# Changing a minibinder against bacterial dihydrolipoyl dehydrogenase

Target, bacterial dihydrolipoyl dehydrogenase: MSESIKLIYKILKILEQSMDYPEFDVDRLSPEALGISASRRDALLEMLLKKGYIDGIEVKKYIGDKYNTVIGIENIKITIDGLEYLEDNSLMKKAANLAKGIAEIVS

Starting binder: NNPNKKERSRAEGPLGFAMEIVIEKGRAIVTLRKGKKTKVILNEPAEPGETIDELKDQVSFAVDTQDVFAPHAPPLTEEEKKAIKALVQ

All structures here are computer models, and the effects on binding are predicted from them, not measured.

1. Problem: Binder P14 has no steady target contact, while F69 rests against target K13, M92, A95 and A96. What does P14G+F69L do? Solution: It is predicted to stabilize the complex and becomes the current lead. L69 gives up target M92 but adds Y9 and A99. Leucine may fit this alanine-rich surface better than a ring, though G14 could also contribute.

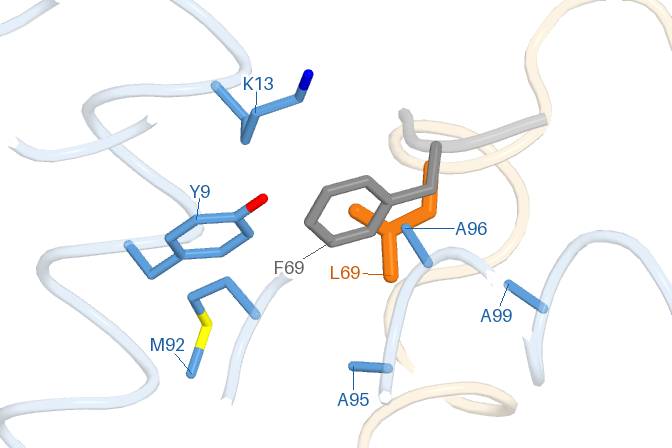
F69L beside target Y9, K13, A95 and A99, with the old side chain gray, the new one orange and target residues blue. The close-ups each come from a single predicted structure, whose polar contacts are dashed; some don't hold up in repeat predictions, and the text doesn't count them.

2. Problem: Binder loop residue E50 forms a salt bridge with target K94, and L69 covers the patch around target Y9 and A95. How does E50V+L69Q fare? Solution: The pair is predicted to destabilize the complex greatly. No reliable binding arrangement emerges, so the cost of removing a charge pair and making a hydrophobic contact polar can only be inferred.

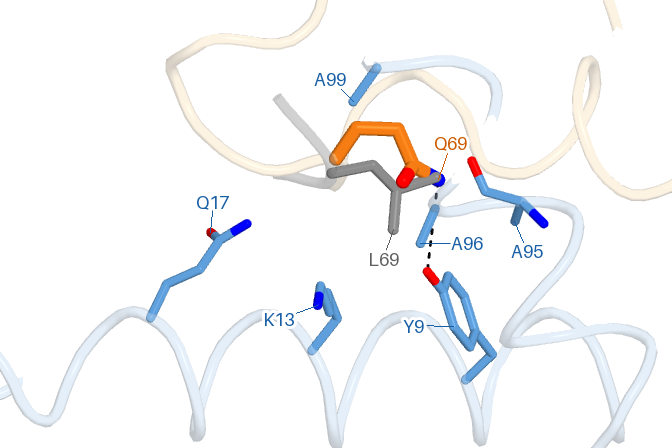
L69Q with target Y9, K13, A95, A96 and A99.

3. Problem: In the binder's first helix, D53 has no lasting target contact and L55 grazes target K94. What follows from D53E+L55Y? Solution: This candidate is predicted to stabilize the complex and takes over as the current lead. Y55 hydrogen-bonds to target K94, and binder P71 now meets target Q17. The tyrosine hydroxyl is a plausible cause, although its effect is not separated from that of E53.

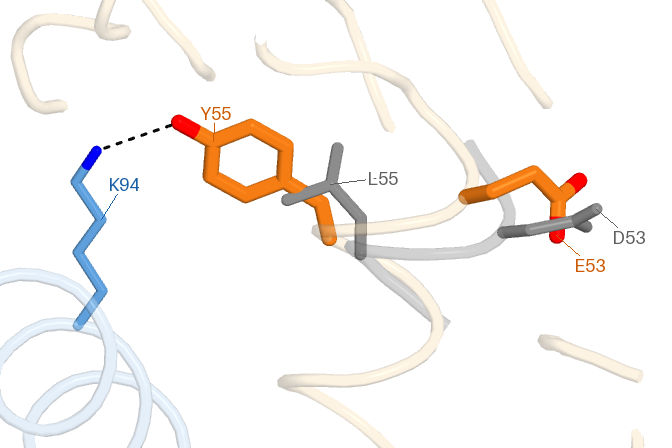
D53E+L55Y with target K94.

4. Problem: Binder Q58 brushes target L91, K94, A95 and L98, and loop residue A70 sits against target A99 and K100. What about Q58L+A70P? Solution: Destabilization is predicted. L58 packs against target K94, A95 and L98, but P70 leaves alanine's partners and binder A62 loses target A95. Proline may reshape the loop, or leucine may displace the helix.

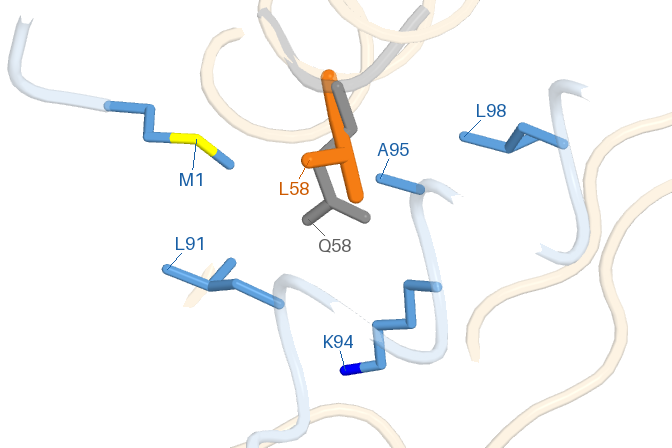
Q58L with target L91, K94, A95 and L98.

5. Problem: Binder strand residue I29 has no steady target partner, while D57 in the first helix pairs with target K6. What does I29T+D57E do? Solution: It is predicted to destabilize the complex strongly. The K6 salt bridge disappears, as does the contact between binder T65 and target K10. Glutamate keeps the charge but may have the wrong reach, and T29 might disturb the binder's fold.

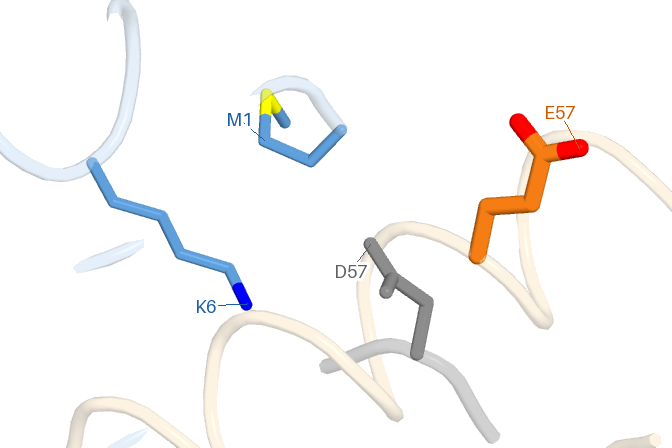
D57E with target M1 and K6.

6. Problem: Binder D57 bridges to target K6, and loop residue P71 leans on target Q17. How does D57A+P71E compare with the current lead? Solution: A large destabilization is predicted. A57 cannot keep the bridge. E71 forms one with target K13 but also lies near target E16, where repulsion probably offsets some of the gain.

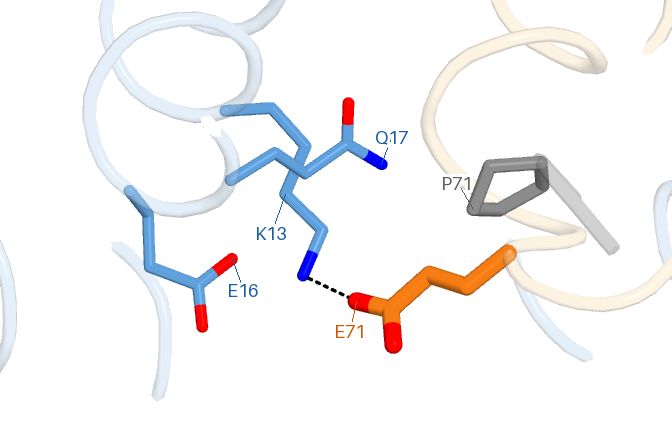
P71E with target K13, E16 and Q17.

7. Problem: Binder T38, in the fourth strand, skims target I105, while P71 contacts target Q17. What happens with T38V+P71Q? Solution: These changes are predicted to destabilize the complex severely. The binder cannot be placed with confidence, so contacts offer no explanation, though the loop may need proline's rigidity.

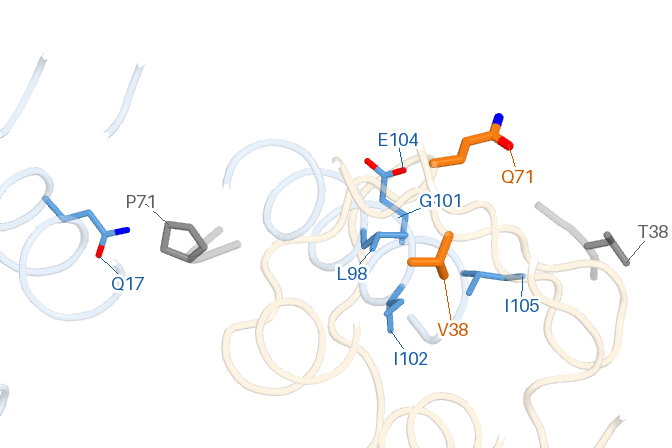
T38V+P71Q laid onto the earlier design's pose, with target Q17, I102 and I105.

8. Problem: Binder Q58 only grazes target L91, K94, A95 and L98, and E80 in the second helix touches target V106. What does Q58A+E80Q bring? Solution: The candidate is predicted to stabilize the complex, and both changes enter the current lead. A58 and Y55 settle against target L91, Q80 keeps V106, and binder K34 gains a hydrogen bond to the V106 backbone, while binder Q66 and P71 loosen their contacts. A small residue at 58 may let the helix seat better, though Q80 could share the credit.

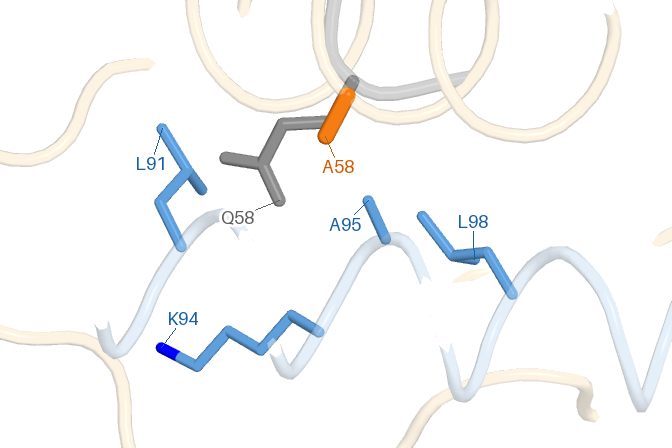
Q58A with target L91, K94, A95 and L98.

9. Problem: In the binder's loops, E47 lightly touches target S90 and K94, and P71 now just reaches target Q17. What is the effect of E47Y+P71L? Solution: The complex is predicted to be greatly destabilized. L71 packs against Q17, but Y47 finds no steady partner, and hydrogen bonds to target K94, N97 and V106 vanish. Such scattered losses suggest that the whole binder shifts.

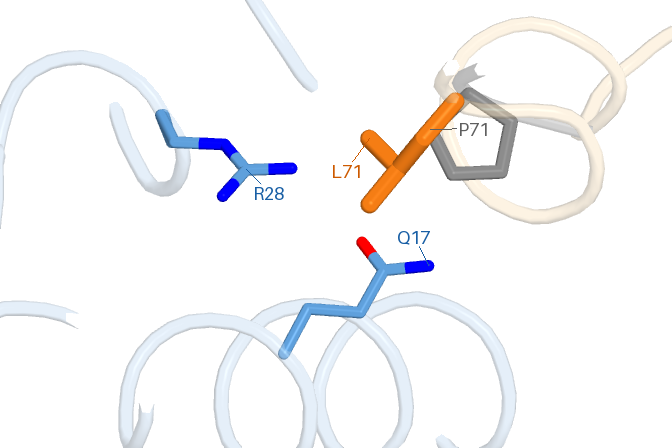
P71L with target Q17 and R28.

10. Problem: Binder loop residue A46 brushes target K94, while A62 in the first helix nestles among target A95, L98 and A99. How does A46K+A62L fare? Solution: It is predicted to destabilize the complex sharply, and it yields no trustworthy bound structure. Leucine may be too large for the space between the helices, and K46 may repel target K94.

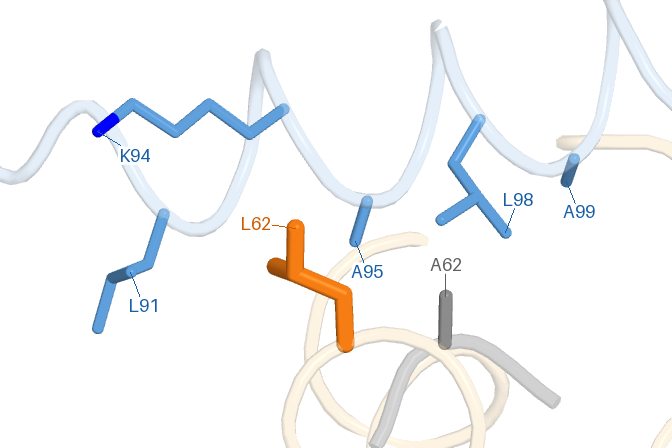
A62L with target A95, L98 and A99.

11. Problem: Binder A58 lies against target L91, and loop residue A73 skims target A103. What comes of A58V+A73G? Solution: Strong destabilization is predicted. V58 adds target A95, but binder V59 loses target L98 and binder F61 loses target Y9. The branched valine may nudge the helix out of place, while glycine may slacken the loop.

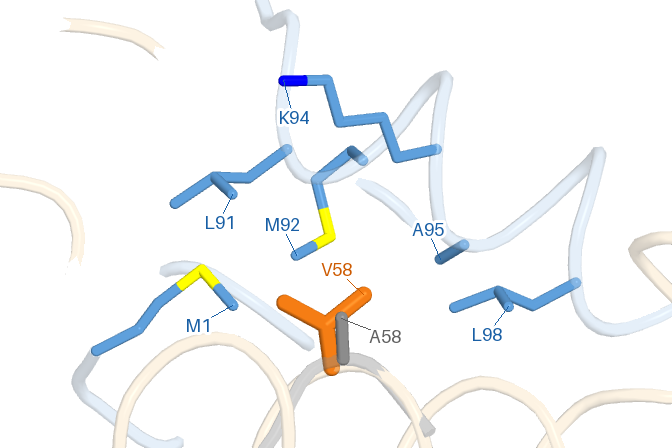
A58V with target L91, A95 and L98.

12. Problem: On the binder's strands, K34 touches target I105 and hydrogen-bonds to the V106 backbone, while E44 touches target K94 and hydrogen-bonds to N97. What does K34F+E44Q do? Solution: The pair is predicted to destabilize the complex. F34 lies against I105 and V106 without the hydrogen bond, and Q44 hardly reaches K94 or N97. Extra nonpolar contact apparently fails to replace these polar links.

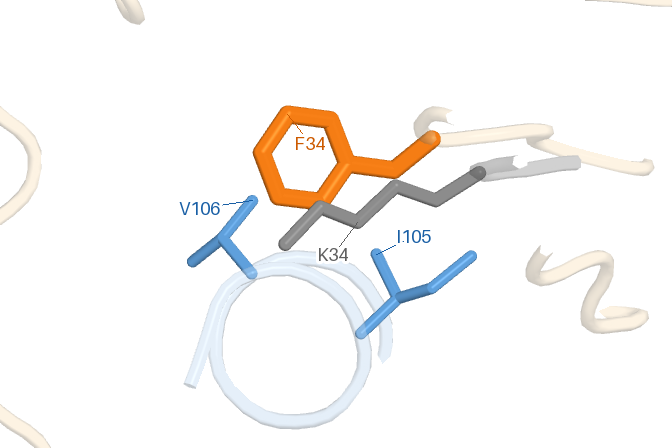
K34F with target I105 and V106.

13. Problem: Binder K37 rests on target I105 and hydrogen-bonds to the backbone of I105 and S107, while A62 faces target A95, L98 and A99. What about K37R+A62V? Solution: This candidate is predicted to destabilize the complex. Both new residues keep their partners, but binder E54, L69 and A70 lose target L91, A96 and K100, respectively. Valine's extra bulk plausibly props the helices apart.

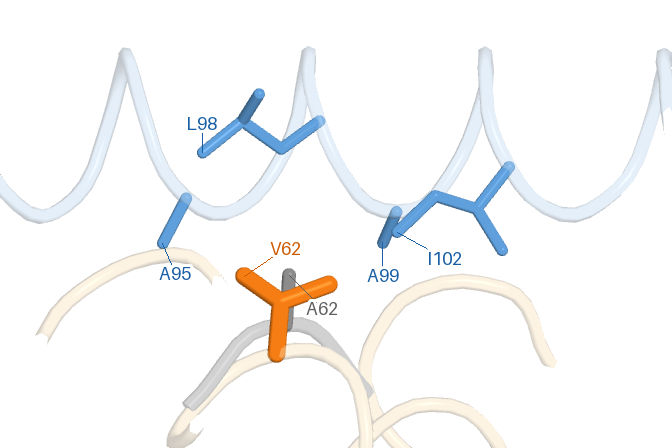
A62V with target A95, L98, A99 and I102.

14. Problem: Binder strand residue R33 grazes target I105, and A70 meets target A99 and K100. How does R33M+A70M turn out? Solution: The prediction is a heavily destabilized complex. M33 remains peripheral and M70 adds target A103, but binder K34 and K37 lose their hydrogen bonds to target V106 and I105. A longer side chain at 70 may displace the end of the target helix.

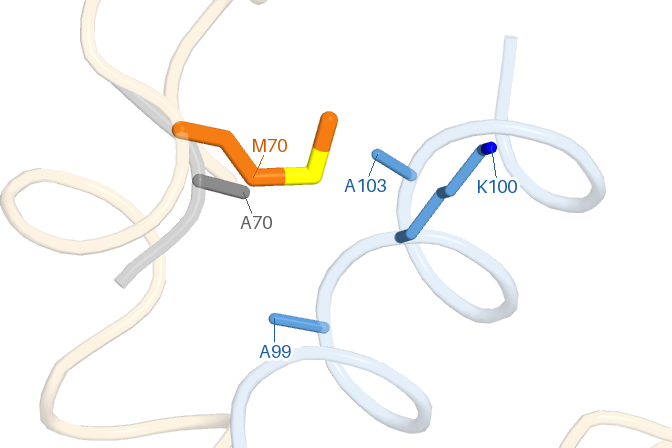
A70M with target A99, K100 and A103.

15. Problem: Binder Y55 packs against target L91 and K94 and hydrogen-bonds to the latter, while D57 pairs with target K6. What follows from Y55F+D57F? Solution: Together they are predicted to destabilize the complex greatly. F55 keeps the packing without the hydrogen bond, and F57 trades the salt bridge for contact with target M1, K6 and M92. These target lysines seem to prefer polar partners.

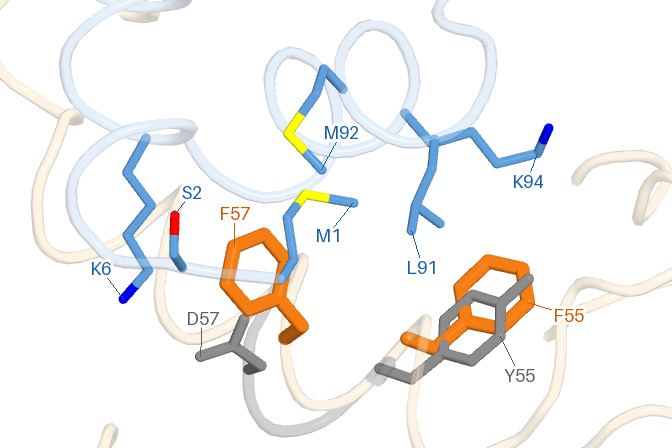
Y55F+D57F with target K6, L91, M92 and K94.

16. Problem: Binder Q66 brushes target A99 and A103, and L69 covers target Y9, A95, A96 and A99. What does Q66V+L69K do? Solution: It is predicted to destabilize the complex severely. V66 meets A99, but K69 loses A95, and binder D57 loses its bridge to target K6. Lysine is probably unwelcome on a nonpolar patch flanked by the target's own lysines.

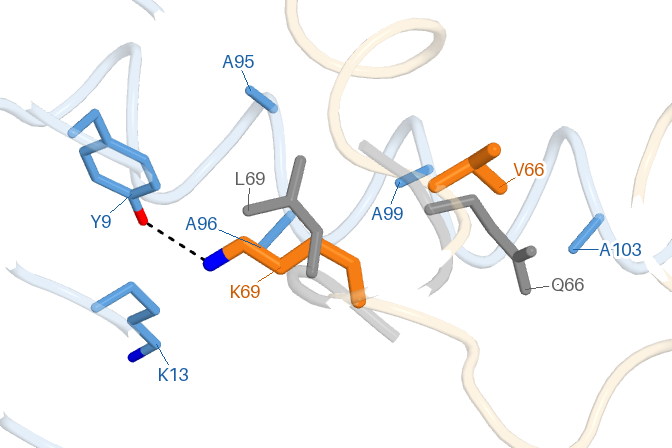
Q66V+L69K with target Y9, A95, A96, A99 and A103.

17. Problem: Binder E44 contacts target K94 and hydrogen-bonds to N97, while E54 in the first helix touches target L91. How does E44Y+E54K fare? Solution: Destabilization of the complex is predicted. Y44 keeps K94 but drops the N97 bond, and K54 has no steady partner. Removing acidic groups may also weaken attraction to this lysine-rich target.

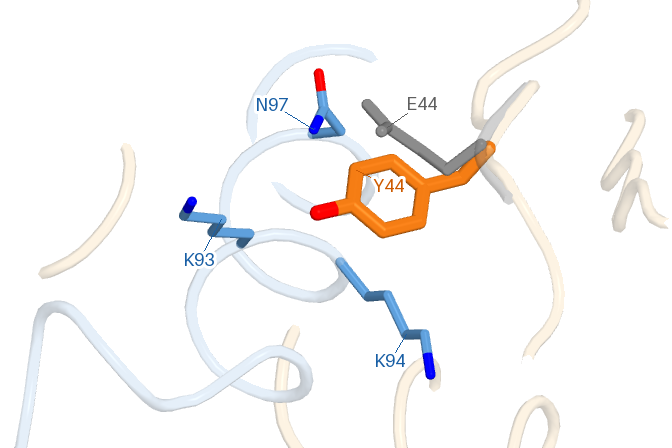
E44Y with target K93, K94 and N97.

18. Problem: Binder K37 holds the target backbone at I105 and S107, and V68 lies against target K10, K13 and I14, its backbone bonded to Q17. What happens with K37T+V68D? Solution: The changes are predicted to destabilize the complex strongly. D68 gains salt bridges to target K10 and R28, while T37 touches I105 but loses the hydrogen bonds. That loss, or the cost of burying a charge beside target I14, may outweigh the new bridges.

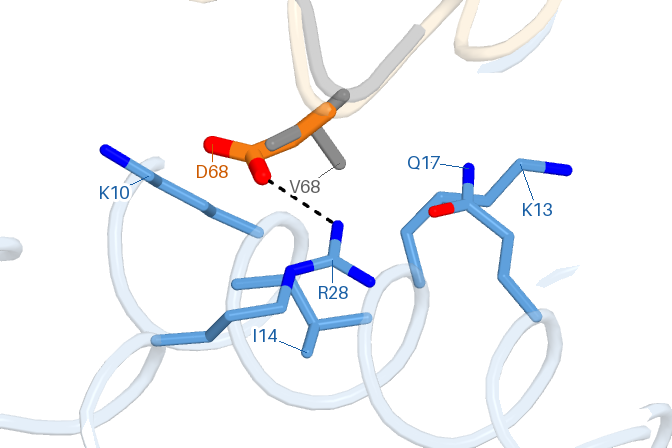
V68D with target K10, K13, I14, Q17 and R28.

19. Problem: Binder A58 touches target L91, and T65, further along the helix, touches target K10. What is the effect of A58Y+T65Q? Solution: A large destabilization is predicted. Both contacts persist and Q65 adds a hydrogen bond to K10, but binder E44 loses target K94 and N97, and binder E54 loses L91. The bulky ring may push these neighbors away.

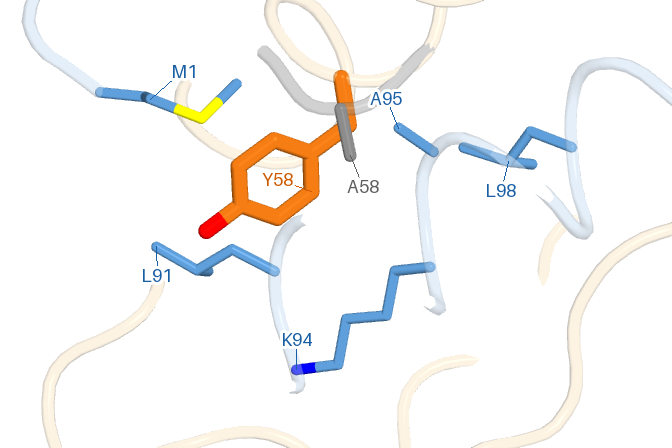
A58Y with target L91, K94, A95 and L98.

The best design overall is candidate 8, which carries P14G+D53E+L55Y+Q58A+F69L+E80Q and is predicted to stabilize the complex greatly relative to the start.

Final binder: NNPNKKERSRAEGGLGFAMEIVIEKGRAIVTLRKGKKTKVILNEPAEPGETIEEYKDAVSFAVDTQDVLAPHAPPLTEEQKKAIKALVQ

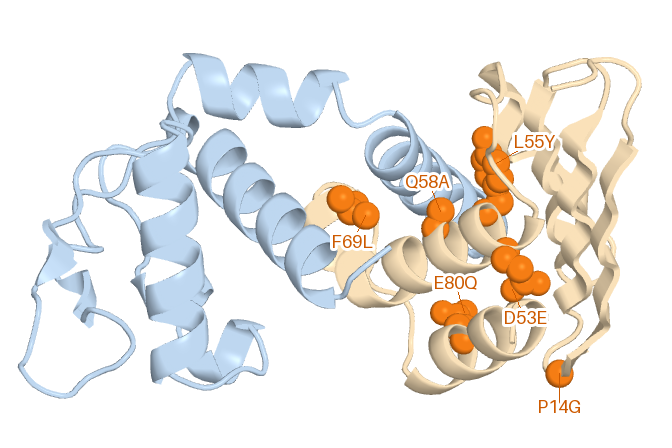
The whole final complex, with the target pale blue, the binder pale orange and side chains that differ from the start as orange spheres.

For this target, the predictions favor a close-fitting, largely nonpolar helix face. Binder A58 and A62 provide small side chains against the target stretch from L91 to A99, while V59, F61, V68 and L69 supply hydrophobic packing. Binder L32, I41, L42 and L76 extend that cover over target L98, I102, I105 and V106. The loop after the first helix does best with alanine at 70 and proline at 71.

Around this core, the predictions favor polar groups of suitable reach: aspartate at binder 57 for target K6, glutamate at 50 and tyrosine at 55 for target K94, glutamate at 44 for target N97, and long hydrogen-bond donors at 34 and 37 for the target's terminal backbone.

They disfavor bulk at binder 58, 62 and 70, charge at 68, polar side chains at 69, and trading established hydrogen bonds or salt bridges for extra packing. Because every candidate combines two changes, each preference at a single position remains an inference.